# Fitting a nanobody to a bleomycin resistance protein

How does a binder cover a surface that is both oily and charged? On this bleomycin resistance protein from Roseivirga, the site offers aromatic and aliphatic side chains on beta strands, mixed with polar groups that need either water or a partner.

Target sequence: MTNAKTFSHCSPIFPVPDVQETIDWYVANLGFQVDFKWEEPATYAVMSRDEIKIHFSQRDDDFTPSAVHTALYIFTYDVDNVFEEFKAKGIVTKGPETYDYGMRDFDLTDLNGFRLTFGQSVNH

Starting nanobody: QVQLQESGGGLVQAGGSLRLSCAASGIIGIILLMAWYRQTPGKQRERIAIIFLAGNTRYVDSVKGRFTISRDDAKNTMYLQMNSLIPEDTAVYYCNLVTDGDDDFSEFWGRGTQVTVSS

Predicted complex (target, then binder):
């Protein structure tokens, strides 16, 4: 019938203990920008870098993200360059690994305990 | 065009309950948050309850345990259940929502509904 795409992108939503603190950390460490924030200090934020958009909403206490599960996988065009950027910020220690499945990636943990993974499809 | 219609206000005796509704129509984009504010004459509008897209809520201390905000996405409607009302809750109550139309953020307000709590 039609070849038109019907999905365009996604925006994960992370409830966090302190939205303003999360904004500051993502700007300083991951190079995100603030596209929108609500209230001062903020209780909701929309942040982006390139095509990646993340929402943060203020959470009541008593939740901690899983330390063992990746919360978000971000594909990148140049995972080694991204790693060097984050290494210069002091937020990563283990460099990217290349797997037989054709992916090269690394992870980090944000200020709130969310595990983020950055990966690149290697040439075939 | 976005329209917000509050309902459910009125006169109630102290100790009583009211349920405010805010029906939204004409929404373009996703609703990031919905909130209830209230205002008494001569004072600034105060945000008393907020519910975010992910479902988490926040309340000011003066209403915690007595008021409950909720949303019904099937009806595009937000509610404020107000229990154990006291005369200090007398105010005009406004609904508010914020939308994101893919980096097009907009804020909307209702016209308000009067709540009067008699002793």
């Amino acid at each position: 019938m039609t070849n038109a795409k019907t999905f365009s992108h996604c925006s994960p939503i992370f409830p966090v203990p302190d939205v303003q603190e999360t904004i500051d950390w993502y700007v300083a460490n991951l190079g995100f920008q603030v596209d929108f924030k609500w209230e001062e200090p903020a209780t909701y934020a929309v942040m982006s870098r390139d095509e990646i958009k993340i929402h943060f909403s203020q959470r009541d206490d008593d939740f901690t993200p899983s330390a063992v599960h990746t919360a978000l996988y971000i594909f990148t065009y140049d995972v080694d360059n991204v790693f060097e950027e984050f290494k210069a910020k002091g937020i990563v220690t283990k460099g990217p690994e290349t797997y037989d499945y054709g992916m090269r990636d690394f992870d980090l943990t944000d200020l709130n305990g969310f595990r983020l993974t950055f990966g690149q499809s290697v040439n075939h | 065009q976005v329209q917000l219609q509050e309902s459910g206000g009125g006169l109630v005796q102290a100790g009583g309950s009211l349920r405010l509704s805010c029906a939204a129509s004409g929404i373009i984009g996703i609703i990031l948050l919905m909130a209830w504010y209230r205002q008494t004459p001569g004072k600034q509008r105060e945000r008393i309850a907020i519910i975010f897209l992910a479902g988490n809520t926040r309340y000011v201390d003066s209403v915690k345990g007595r008021f409950t905000i909720s949303r019904d996405d099937a009806k595009n409607t937000m509610y404020l259940q107000m229990n154990s009302l006291i005369p200090e809750d007398t105010a005009v109550y406004y609904c508010n929502l914020v939308t994101d139309g893919d980096d097009d953020f907009s804020e909307f307000w209702g016209r308000g509904t009067q709540v009067t709590v008699s002793s």

Structures and changes in binding are all computational predictions, unconfirmed by measurement. Residues are numbered sequentially along each chain, without an antibody numbering scheme. Every design makes substitutions in the current lead, initially the starting nanobody, and is compared with it.

## Around the target's aromatic patch

Binder Leu33, in CDR1, packs on target Trp38 and Tyr44, while binder Phe105, in CDR3, covers target Asp35, Phe36 and Val46. Does L33I + F105D reduce binding?

Yes, predicted binding falls, and no reliable pose emerges. Aspartate may be poorly suited to an oily patch beside another acid, though either substitution could be responsible.

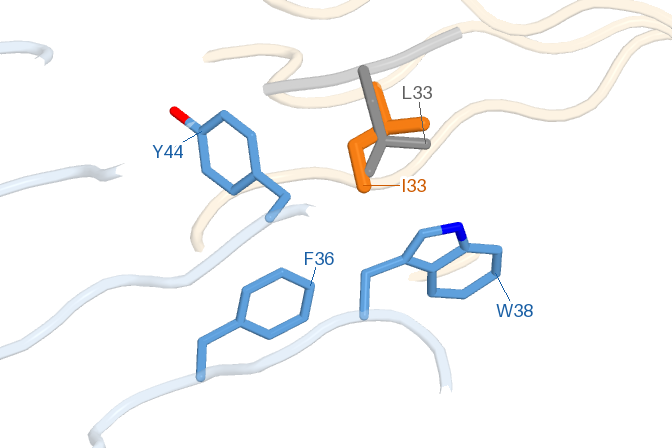
L33I is shown near target Phe36, Trp38 and Tyr44, with the old side chain gray, the new one orange and target residues blue. In every panel, a dashed line is a polar contact in that particular model; some don't hold up in repeat predictions, and the text doesn't count them.

Binder Leu32 rests on target Phe36 and Tyr44, next to binder Leu33 on the aromatic patch. In CDR2, Phe52 meets target Thr43, Tyr44, Ser57 and Gln58. Does L32Y + L33I + F52H do anything to binding at all?

Yes, it is predicted to weaken it. The binder's placement becomes uncertain, perhaps because the residues around target Tyr44 change shape together.

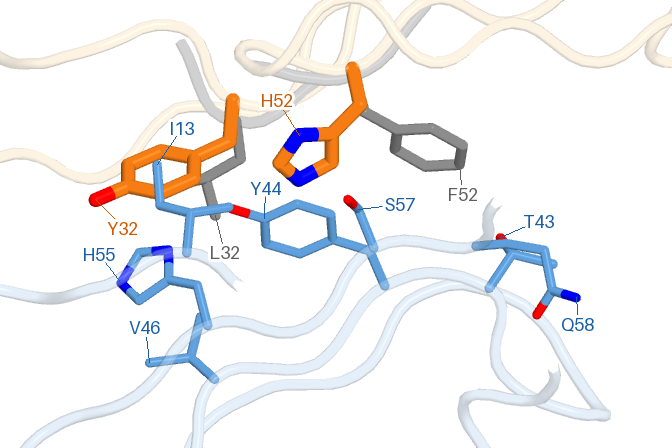
F52H and L32Y, laid onto the earlier pose, appear near target Thr43, Tyr44, Ser57 and Gln58.

## CDR2 and the polar rim

Binder Asn56 hydrogen-bonds to target Ser57 and the backbone of target Gln58. Does N56S reduce how well the binder holds on?

Yes, the predicted hold is reduced, with no dependable pose. In this setting, the shorter serine may be unable to bridge the same partners.

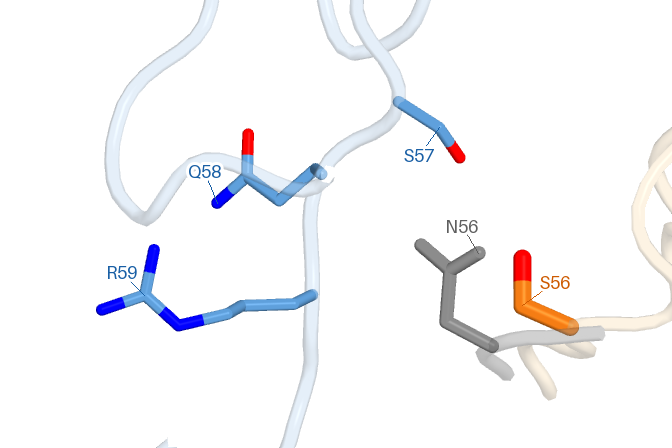
N56S is shown beside target Ser57, Gln58 and Arg59.

Binder Arg58, in CDR2, packs on target Gln58. How does R58L affect the thermodynamic favourability of binding?

It goes up sharply in the prediction, and this design becomes the current lead. Leucine packs on target Thr43, Gln58, Arg59 and Asp60. Polar residues have carbon-rich portions too, and leucine probably fits against these while removing a positive charge near target Arg59.

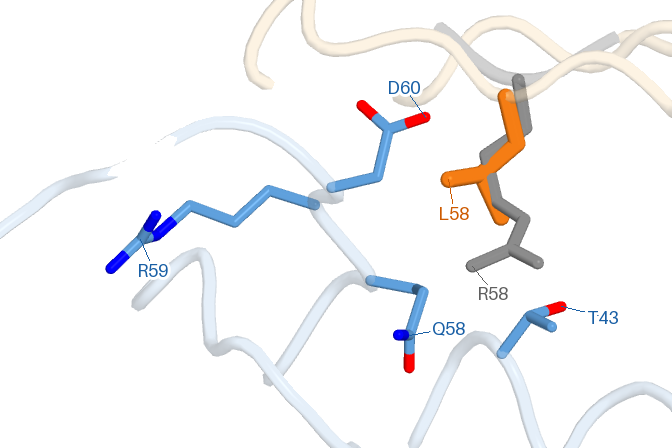
R58L is shown among target Thr43, Gln58, Arg59 and Asp60.

Binder Ile50, in CDR2, only grazes target Trp38, Glu39 and Thr43. Binder Leu33 lies on the aromatic patch, and binder Asn56 bonds to the rim. What does L33I + I50F + N56S do to the interaction?

It greatly loosens the modelled interaction, leaving no trustworthy pose. The new ring may crowd the interface, but N56S has already been unfavourable alone, so the blame cannot be assigned.

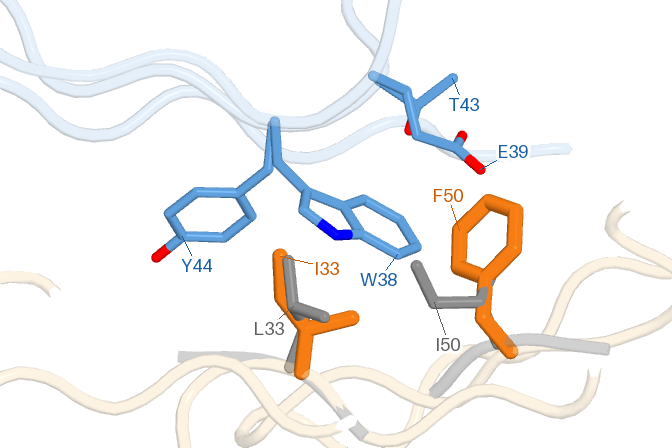
L33I and I50F are shown near target Trp38, Glu39, Thr43 and Tyr44.

Binder Ala54, in CDR2, brushes target Ile13, Pro15 and Ser57. What would you predict for complex formation after A54L?

It is predicted to be about the same, and the substitution is not kept. Leu54 packs on target Ile13, but binder Leu53 stops doing so, suggesting an even trade.

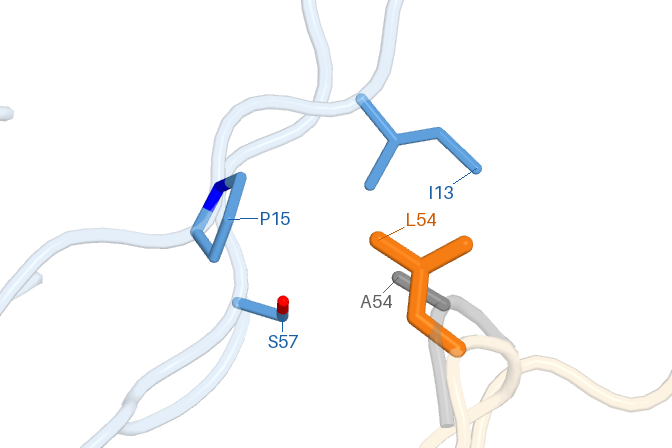
A54L is shown beside target Ile13, Pro15 and Ser57.

Binder Leu53 packs on target Ile13, binder Leu58 on the rim from Thr43 to Asp60, and binder Phe105 on target Asp35, Phe36 and Val46. Does L53E + L58T + F105S reduce binding?

Yes, predicted binding drops steeply, and the pose is unresolved. Replacing all these hydrophobic side chains with polar ones probably removes much of the reward for excluding water.

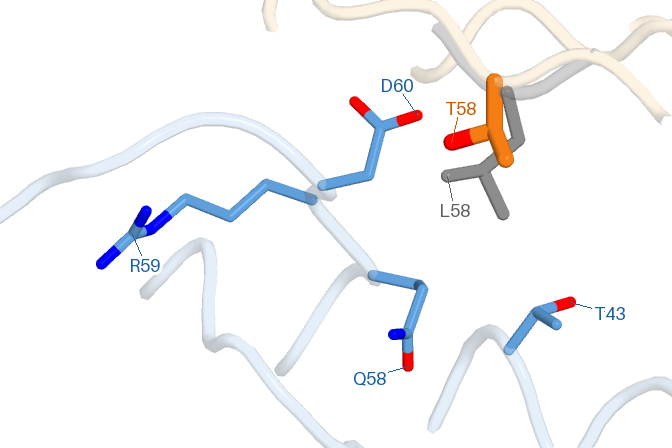
L58T, laid onto the earlier pose, appears near target Thr43, Gln58, Arg59 and Asp60.

Binder Ala54 lightly touches the target's Ile13 patch, binder Asn56 bonds to target Ser57 and Gln58, and binder Phe105 covers target Asp35, Phe36 and Val46. Does A54L + N56S + F105Y change binding?

Yes, it strengthens predicted binding, and all three substitutions enter the current lead. Leu54 packs on target Ile13 and Pro15, and Tyr105 on target Phe36 and Val46. Ser56 keeps the backbone bond to target Gln58 and meets target Arg59 and Asp60, while binder Thr57 gains hydrogen bonds to that aspartate.

Meanwhile, binder Leu33 loses target Tyr44, binder Phe52 loses target Ser57, and binder Tyr37 loses a hydrogen bond to target Glu39. CDR2 may have settled differently. Neither A54L nor N56S helped alone in earlier backgrounds, but that does not prove F105Y deserves the credit.

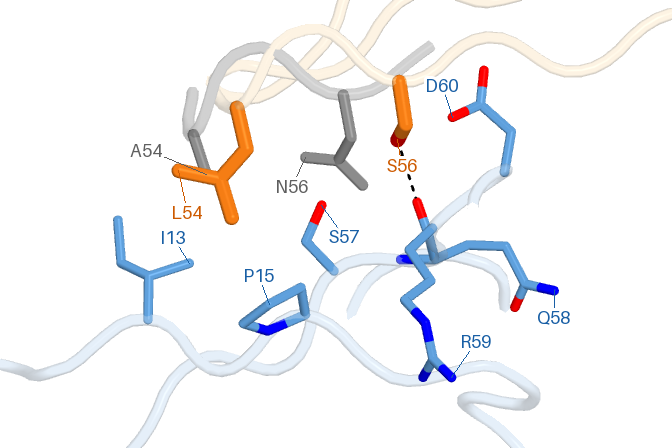
N56S and A54L are shown with target Ile13, Pro15, Ser57, Gln58, Arg59 and Asp60.

## CDR3 and the central aromatic contacts

In CDR3, Thr99 makes no lasting target contact, and Glu107 packs on target Trp38. Does T99E + E107A loosen the binder's hold?

No, the predicted hold is essentially unaffected, and the current lead stays. Glu99 finds no steady partner, and Ala107 still touches the tryptophan, so the charge at binder position 107 appears dispensable in this combination.

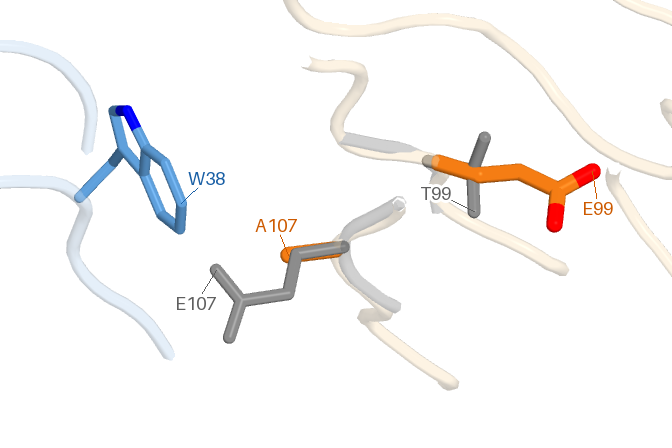
E107A and T99E are shown with target Trp38.

Binder Leu32 packs on target Phe36 and Tyr44. Binder Ser56 bonds to the backbone of target Gln58 and lies against Arg59 and Asp60. How does L32F + S56Y affect the favourability of binding?

It goes far down in the prediction, and no convincing pose remains. Either ring could be too bulky for its space.

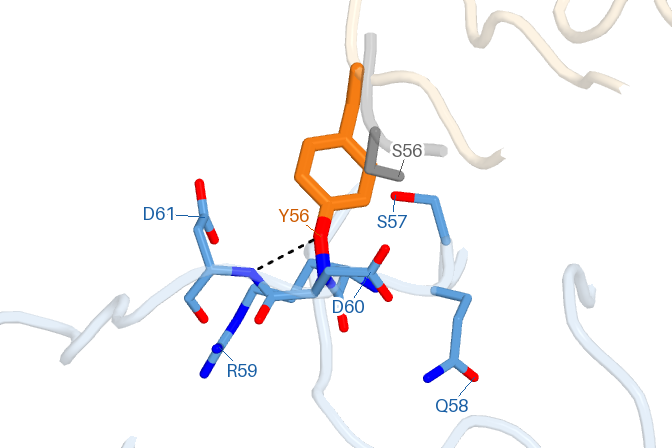
S56Y is shown near target Ser57, Gln58, Arg59, Asp60 and Asp61.

Binder Leu32 covers target Phe36 and Tyr44, binder Thr57 bonds to target Asp60, and binder Val98 packs on target Phe36 and Trp38. What does L32K + T57D + V98P do to the interaction?

It is predicted to loosen it severely, with the pose left in doubt. Plausible causes include a buried lysine charge, repulsion between aspartates, and proline distorting the start of CDR3.

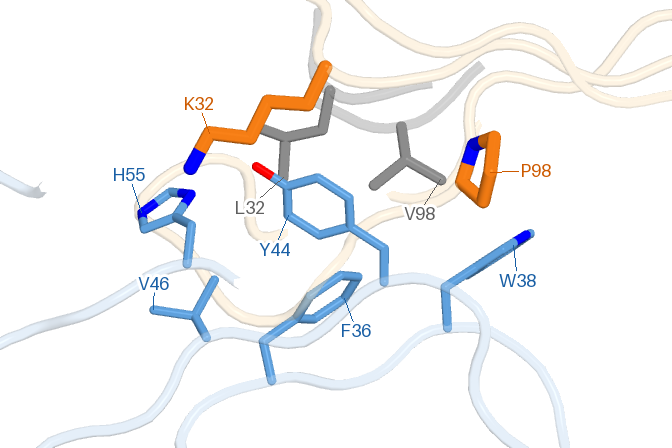
L32K and V98P, laid onto the earlier pose, appear near target Phe36, Trp38 and Tyr44.

Binder Leu32 and Phe52 both touch target Tyr44. The leucine also reaches target Phe36, and the phenylalanine target Thr43 and Gln58. What would you predict for complex formation after L32V + F52S?

It is predicted to be strongly disfavoured, and the binder cannot be placed with confidence. Shrinking both side chains probably leaves the tyrosine poorly covered.

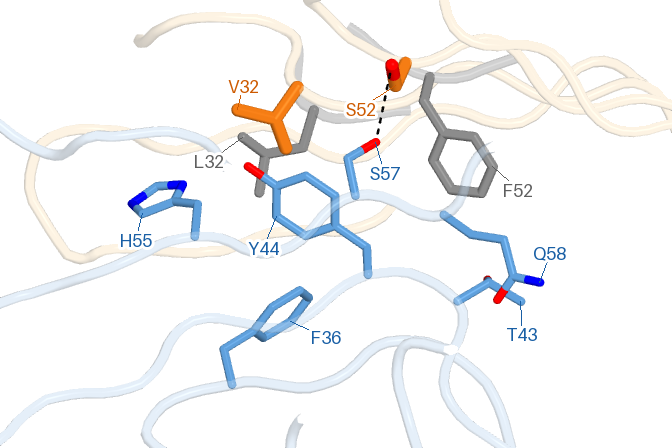
F52S and L32V are shown near target Phe36, Thr43, Tyr44 and Gln58.

## Side-chain shape across the strands

Binder Leu53 now only skims target Ile13, and binder Thr99 has no steady contact. Does L53I + T99E reduce binding?

No, it increases predicted binding, and both substitutions join the current lead. Ile53 packs on target Ile13 and Tyr44, and binder Leu54 gains target Ser57. Glu99 still has no stable partner, so isoleucine's shape is the likelier explanation, although it is not tested alone.

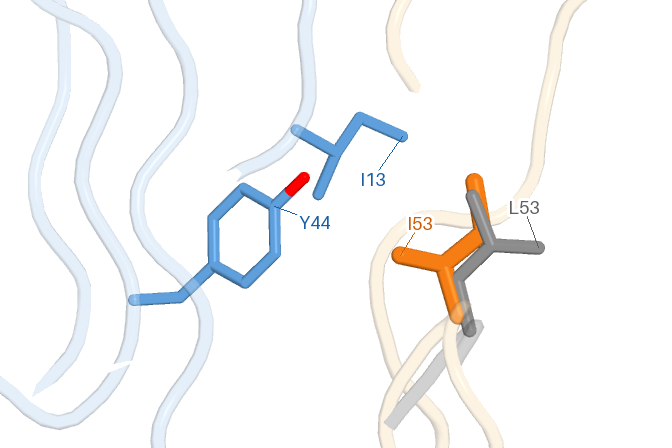
L53I is shown beside target Ile13 and Tyr44.

Binder Phe52 packs on target Thr43, Tyr44 and Gln58, and binder Leu58 on target Thr43 and Gln58. Does F52L + L58E do anything to binding?

Yes, it weakens predicted binding. Leu52 retains only target Gln58, and Glu58 makes just glancing contact with its former partners. Binder Ser56 gains a bond to the backbone of target Asp60, apparently too little to offset the lost packing.

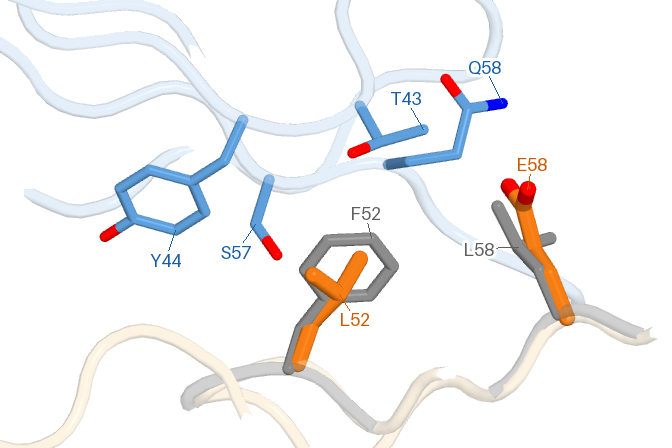
F52L and L58E are shown with target Thr43, Tyr44, Ser57 and Gln58.

Binder Val98 sits against target Phe36 and Trp38. Does V98A reduce how well the binder holds on?

Yes, the predicted hold is reduced. Alanine still touches the tryptophan but loses the phenylalanine, probably leaving a gap.

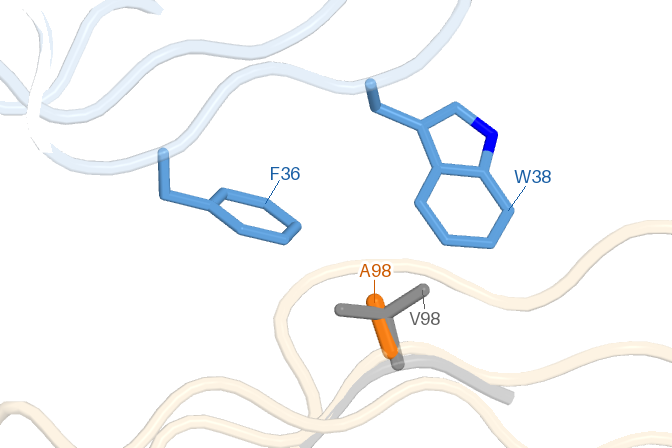
V98A is shown beside target Phe36 and Trp38.

Binder Leu33 packs on target Trp38. How does L33I alone affect the favourability of binding?

It is predicted to go down. Isoleucine keeps target Trp38 and adds Tyr44, so the contacts do not explain the loss. Branching nearer the backbone may fit poorly here.

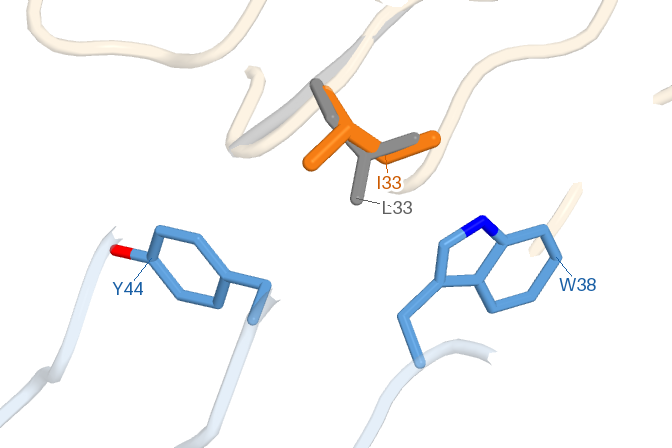
L33I is shown beside target Trp38 and Tyr44.

With binder Val98 resting on target Phe36 and Trp38, what does V98L do to the interaction?

It loosens the modelled interaction greatly. Leucine touches both rings, but binder Leu54 loses target Ser57, and binder Thr57 loses its bonds to target Asp60. The extra bulk may shift the whole nanobody, suggesting a space closely matched to valine.

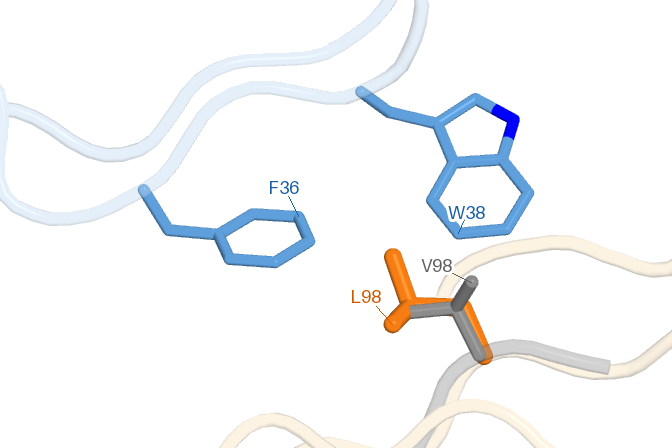
V98L is shown beside target Phe36 and Trp38.

Binder Leu32 covers target Phe36 and Tyr44, binder Phe52 covers target Thr43, Tyr44 and Gln58, and binder Tyr105 covers target Phe36 and Val46. What would you predict for complex formation after L32F + F52L + Y105M?

It is predicted to be strongly disfavoured, with no credible pose. The new side chains are all hydrophobic, which suggests that shape matters as well as oiliness.

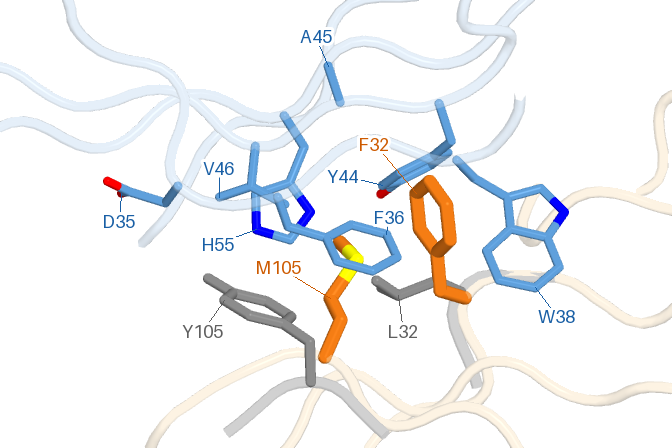
L32F and Y105M, laid onto the earlier pose, appear near target Phe36, Trp38, Tyr44 and Val46.

## What this target wants

The best design carries L53I + A54L + N56S + R58L + T99E + F105Y. It is predicted to bind far better than the start, with a confidently modelled interface.

Final nanobody: QVQLQESGGGLVQAGGSLRLSCAASGIIGIILLMAWYRQTPGKQRERIAIIFILGSTLYVDSVKGRFTISRDDAKNTMYLQMNSLIPEDTAVYYCNLVEDGDDDYSEFWGRGTQVTVSS

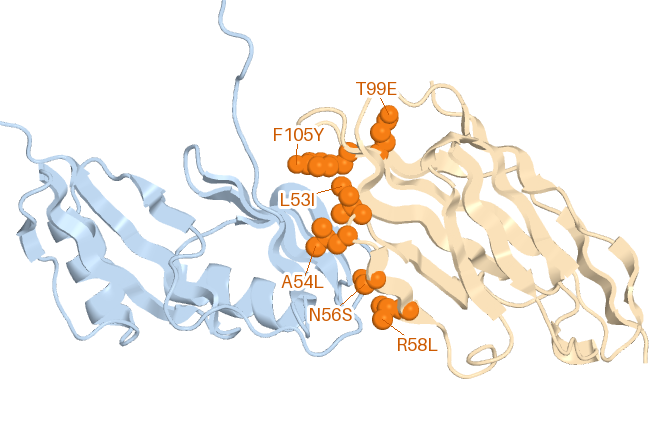
The final complex shows the target in pale blue and the binder in pale orange, with side chains that differ from the start as orange spheres.

The predictions favor closely fitted hydrophobic side chains over target Phe36, Trp38, Tyr44 and Val46. Single substitutions support leucine at binder position 33 and valine at 98. Evidence for leucine at 32 and aromatic rings at 52 and 105 comes only from combined changes.

In CDR2, they favor Leu58 against target Thr43 and Gln58, the largest predicted gain from a single substitution. Binder Ile53 and Leu54 cover target Ile13, while Ser56 and Thr57 hydrogen-bond to the rim, though serine's value depends on its context. The model also retains salt bridges from binder Arg47 to target Glu39 and from binder Asp103 to target Lys53, neither tested by substitution.

The predictions argue against putting charges or small polar groups in place of the packing residues, enlarging or shrinking binder Val98, and assuming that one hydrophobic shape can stand in for another.